User: How does this starting nanobody sit on its target, an ANTAR domain-containing protein from Streptomyces?

Target: MEKTQLQRALSSRIVIEQAKGILAERWNATPDAAYDALRTYARARRLRISDCARHIIDQTLDTDEIPHV

Starting nanobody: QVQLVESGGGLVQAGDSLRLACAASGITENVGPMGWFRQAPGKEREYIARISRSGTRTYYADSVKGRYTISRDNAKNTAYLQMNSLKPEDTANYYCAAPDLRLPPYSPLGLSYWGQGTQVTVSS

Reply: It has no reliably predicted position on the target. All effects on binding here are estimated from computed structures, and none has been tested experimentally. Residues are numbered sequentially along each chain, not by an antibody scheme.

User: The first round is Y106→M, in the binder's CDR3. What happens?

Reply: Without a settled pose, Y106 has no contacts to assign. Computed binding stays about level. The methionine variant is equally hard to place, and the start remains the current lead.

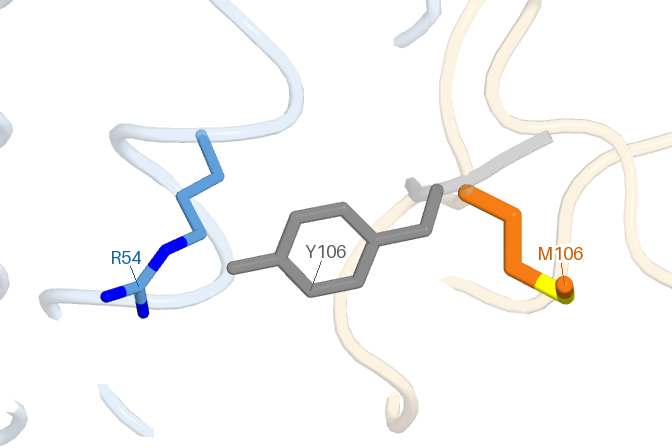
Y106→M near target R54, with the old side chain gray, the new one orange and target residues blue. These views use one predicted model apiece and draw its polar contacts as dashes; the text counts only contacts that most of the models share.

User: And R53→A, in CDR2?

Reply: R53 has no dependable partner either. Predicted binding hardly changes. The pose stays unresolved, and the edit is dropped.

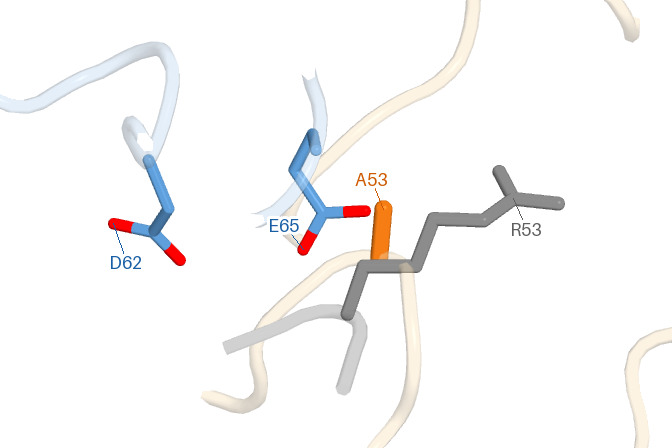
R53→A with target D62 and E65.

User: What about N30→W in CDR1, with P99→T, L101→Q and R102→K in CDR3?

Reply: Their original contacts are also uncertain. The combination is a poorer predicted binder and is set aside, with no trustworthy interface to explain why.

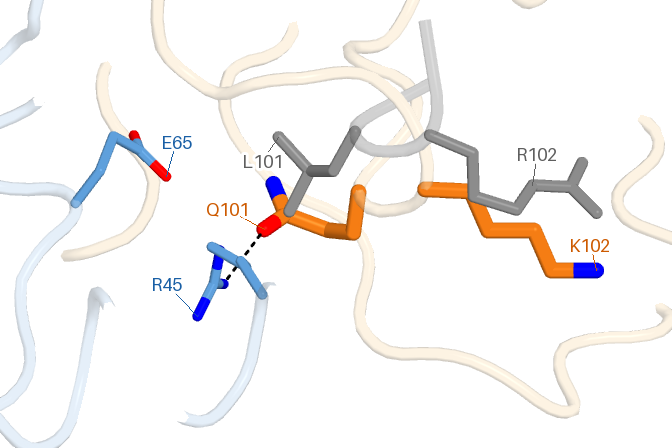
L101→Q and R102→K near target R45 and E65, with the old binder overlaid on the new pose.

User: What does P99→V do?

Reply: P99, at the beginning of CDR3, has no established contact. Computed binding goes up sharply, making this the current lead. The nanobody now has a defined pose, with V99 against target T60. Replacing proline may free the backbone to arrange the loop, while valine supplies a small nonpolar surface.

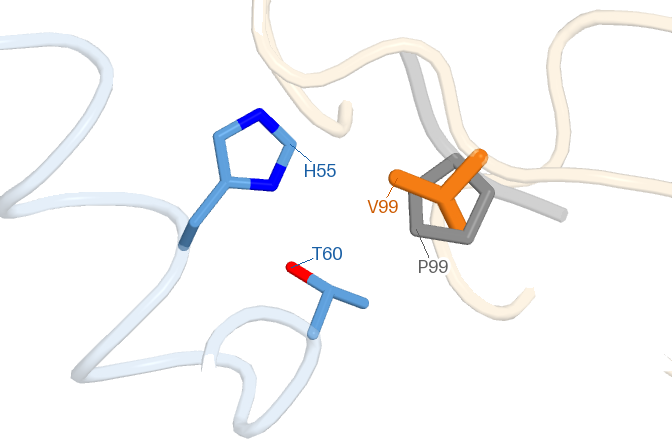
P99→V with target H55 and T60.

User: With V99 in place, how does N30→K fare?

Reply: Binder N30 hydrogen-bonds to the backbone and side chain of target R45 and rests against L47. The edit is predicted to diminish binding greatly, so N30 stays. The pose becomes uncertain, plausibly because lysine cannot reproduce the short amide's bonds and brings positive charge toward R45.

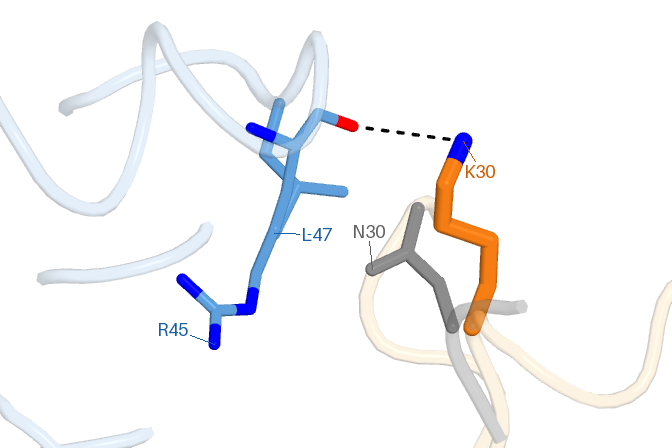
N30→K with target R45 and L47.

User: Suppose S52→R and S54→A in CDR2 come with L103→R and G110→S in CDR3?

Reply: S52 grazes target E65 and G110 grazes T60, while the backbones of S54 and L103 hydrogen-bond to target E65 and H55, respectively. The calculation strongly disfavors this set, and it is discarded. No clear pose remains. The long arginines might crowd the interface, but no edit is isolated.

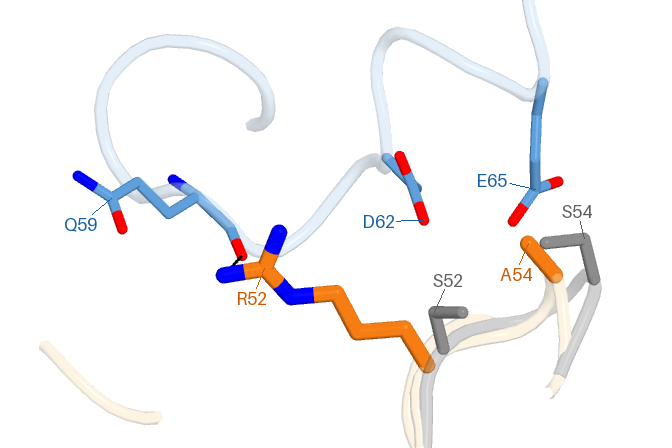
S52→R and S54→A with target Q59, D62 and E65.

User: How about P33→F, in CDR1?

Reply: P33 lies against target T60. Predicted binding is about the same, so the current lead stands. F33 reaches target T60, L61 and D62, and binder S52 gains packing and a hydrogen bond with D62. However, binder S54 loses its backbone bond to target E65, which may cancel those gains.

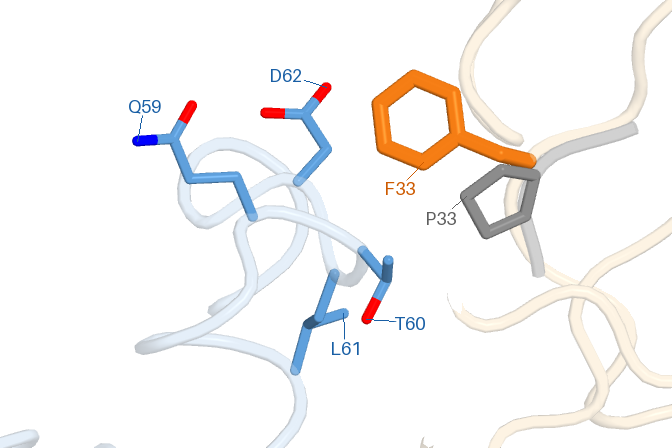
P33→F with target Q59, T60, L61 and D62.

User: And P105→I, in CDR3?

Reply: P105 nestles against R54, H55 and D58 on a target helix. The variant is predicted to bind far more weakly, so proline stays. Isoleucine touches the same residues, leaving the loss unexplained by contacts. Perhaps the proline ring holds the loop in a useful turn.

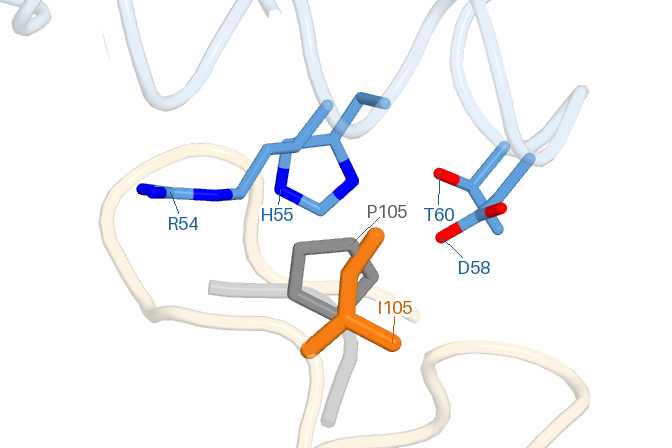
P105→I with target R54, H55, D58 and T60.

User: What comes of S52→G, R57→Y, L101→R and P104→G together?

Reply: In CDR2, S52 skims target E65, and R57 forms salt bridges with target D62 and D64, though it lies near the like-charged R26. In CDR3, L101 fits against target L47, H55 and L61, its backbone bonding to H55, and P104 brushes D51. Computed binding goes down steeply, and none is kept. The pose is no longer dependable. Removing salt bridges and putting charge into a largely nonpolar patch are both plausible causes.

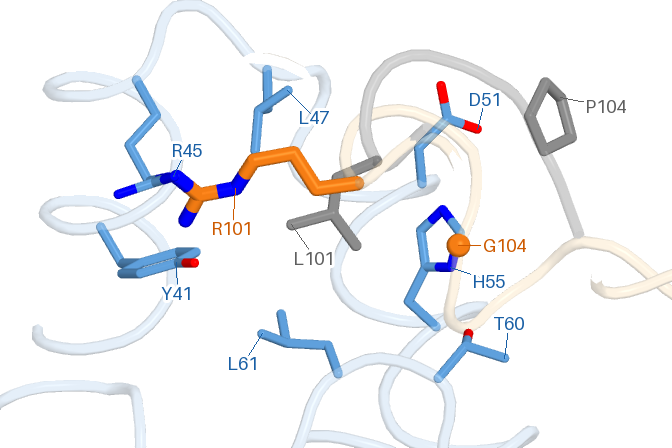
L101→R and P104→G overlaid on the earlier pose, with target residues including L47, D51, H55 and L61.

User: Does D100→G matter?

Reply: D100, in CDR3, makes only glancing contact with target H55. The glycine variant is a much poorer predicted binder, so D100 remains. The pose is lost, which so slight a contact hardly explains. Glycine may leave the loop too flexible.

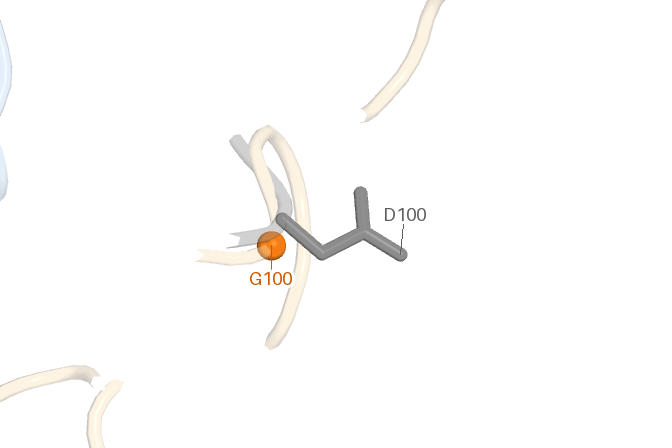
D100→G overlaid on the earlier pose, with no target residue close enough to draw.

User: What if P33→F is joined by S52→T, R102→T and L109→F?

Reply: P33 rests on target T60 and R102 on target L47, while S52 and L109 only brush E65 and T60, respectively. Together the edits are predicted to boost binding, and all enter the current lead. F33 spans target T60, L61 and D62, and T52 packs against D62. In CDR3, T102 still meets L47 and F109 only skims T60. Fuller coverage of this target loop may help, but P33→F alone makes little difference, and no single edit can take the credit.

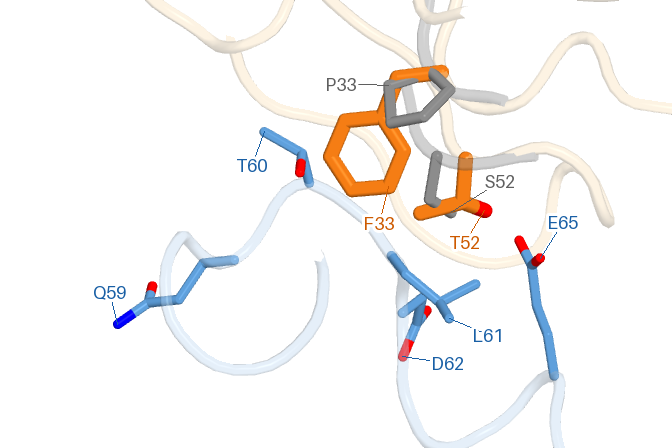
P33→F and S52→T with target Q59, T60, L61, D62 and E65.

User: From there, what does L103→Y do?

Reply: L103 hydrogen-bonds through its backbone to target H55. The tyrosine variant is predicted to bind more tightly and becomes the current lead. That bond persists. Elsewhere, binder S54 gains a hydrogen bond to target E65, while binder F33 loses contact with D62 and binder R53 loses its backbone bond to E65. Since Y103 adds no contact itself, the benefit may be indirect, through a small shift in seating.

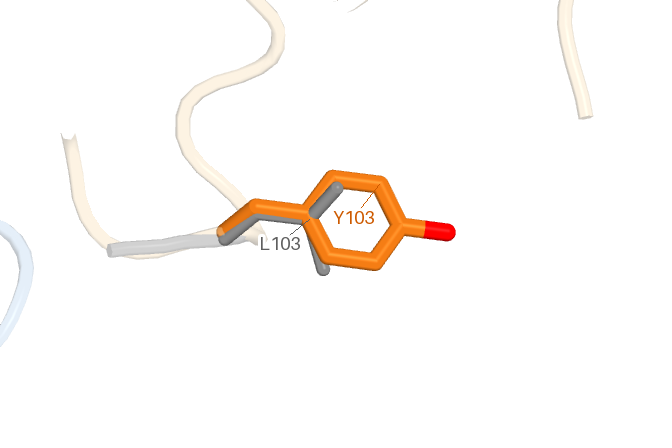
L103→Y, with no target residue close enough to draw.

User: How does a round with R53→L go?

Reply: Binder R53 sits near target R45, another positive charge. The edit is heavily disfavored by the calculation, so R53 stays. L53 finds no steady partner, and binder F33 loses its packing against target L61. Arginine may support the loop arrangement despite the apparent repulsion. The neutral R53→A result comes from a design with no settled interface to disturb.

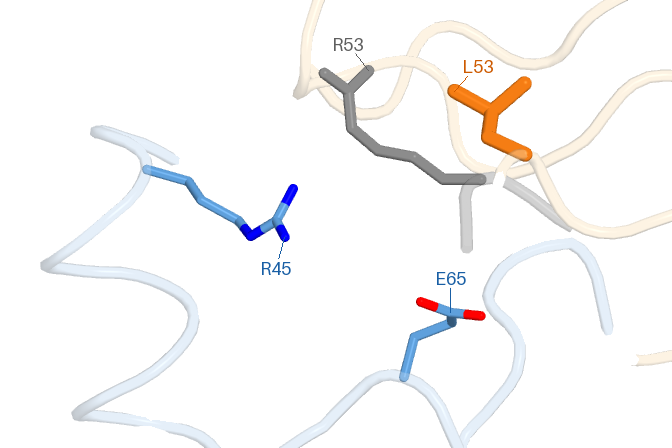
R53→L with target R45 and E65.

User: What about F33→Y, S54→K, T56→K and G110→M?

Reply: F33 lies on target T60 and L61, and S54 bonds to target E65 through both backbone and side chain. T56, also in CDR2, just reaches E65, as G110 does T60. Computed binding goes down a long way, and the current lead is unchanged. The variant cannot be placed reliably. Losing the serine hydroxyl or adding bulk could be responsible, but the edits cannot be separated.

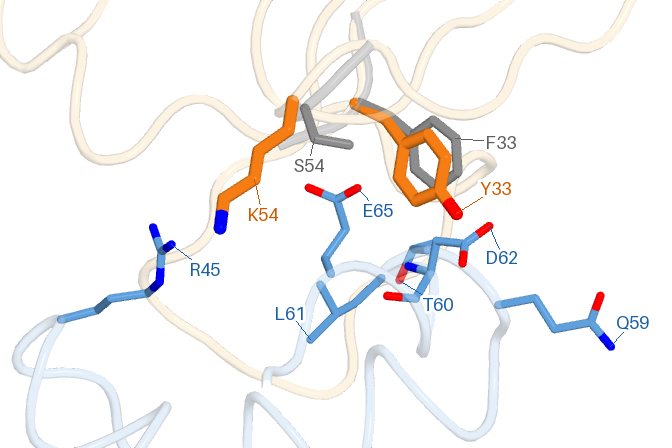
F33→Y and S54→K overlaid on the earlier pose, with target residues including T60, L61 and E65.

User: And L101→S by itself?

Reply: L101 packs among target L47, H55 and L61. Serine makes a far poorer predicted binder, so leucine is retained. The nanobody adopts a different pose, with S101 against target E65. A small polar side chain probably cannot fill the patch that leucine anchors.

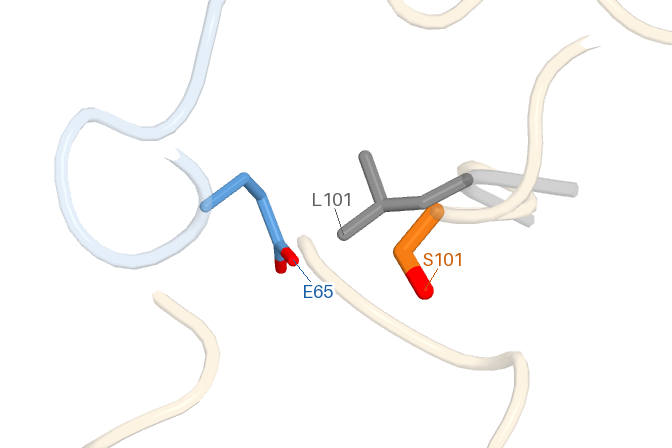
L101→S near target E65, with the old binder overlaid on the new pose.

User: What happens with R57→K?

Reply: R57 pairs with target D62 and D64. Computed binding is essentially unchanged, and the current lead keeps arginine. Lysine preserves both salt bridges and packs against D62, suggesting that positive charge is what counts. Binder R50 gains a bond to the backbone of target Q59 and binder R53 meets E65, while binder S54 loses its bonds to E65.

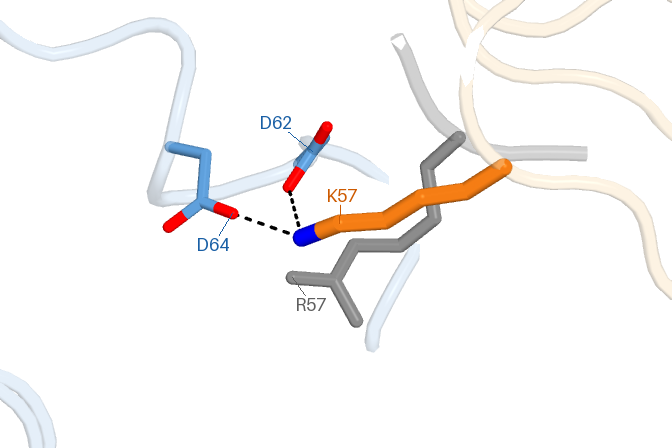
R57→K with target D62 and D64.

User: And N30→S, T56→Y, R57→L and Y106→L together?

Reply: N30 bonds to the backbone of target R45 and touches L47, and R57 bridges to target D62 and D64. T56 and Y106 lightly contact target E65 and R54, respectively. This set is predicted to bind much more weakly and is dropped. No firm pose survives. Losing the polar anchors at 30 and 57 is a likely reason, though neither is isolated here.

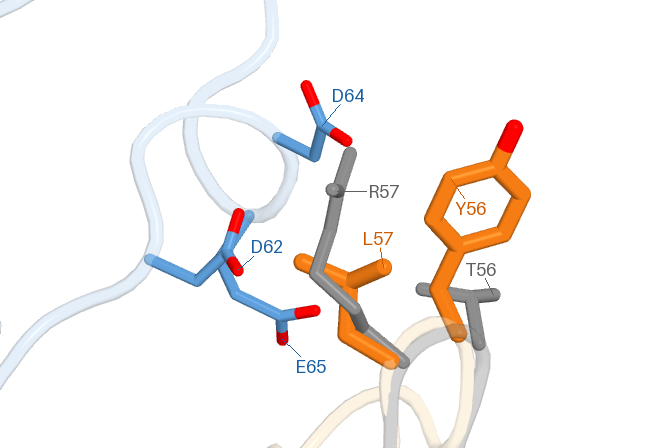
R57→L and T56→Y overlaid on the earlier pose, with target D62, D64 and E65.

User: Which design comes out best, and what does this target want?

Reply: The best carries P33→F, S52→T, P99→V, R102→T, L103→Y and L109→F. It is a far better predicted binder than the start, with a confidently modelled interface.

Final nanobody: QVQLVESGGGLVQAGDSLRLACAASGITENVGFMGWFRQAPGKEREYIARITRSGTRTYYADSVKGRYTISRDNAKNTAYLQMNSLKPEDTANYYCAAVDLTYPPYSPFGLSYWGQGTQVTVSS

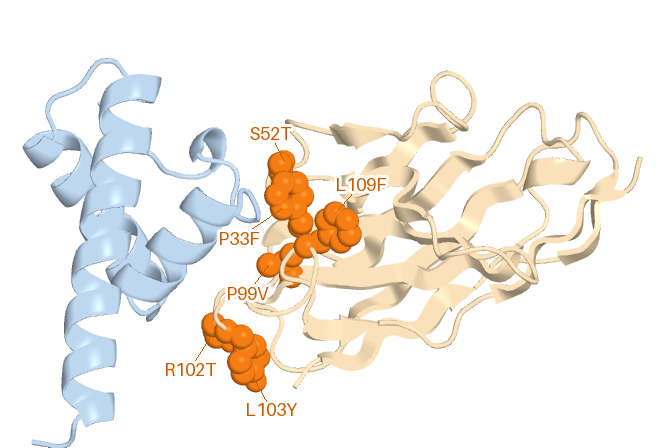
The final complex, with the target pale blue, the binder pale orange and side chains differing from the start as orange spheres.

In CDR3, the predictions favor valine over proline at 99, a nonpolar L101 against target L47, H55 and L61, and P105 on the helix bearing R54, H55 and D58. Tyrosine is preferred to leucine at 103, although its contact is through the backbone.

In CDR1, the favored design pairs E29 with target R46, bonds the short amide of N30 to the backbone of target R45, and lays F33 across target T60 and L61. CDR2 faces acidic residues: the small hydroxyl side chains of T52 and S54 meet target E65, and arginine or lysine at 57 meets D62 and D64.

The predictions argue against lysine at 30, leucine at 53, glycine at 100, serine at 101 and isoleucine at 105. Even a residue with faint or seemingly unfavorable contacts may be holding a loop in shape.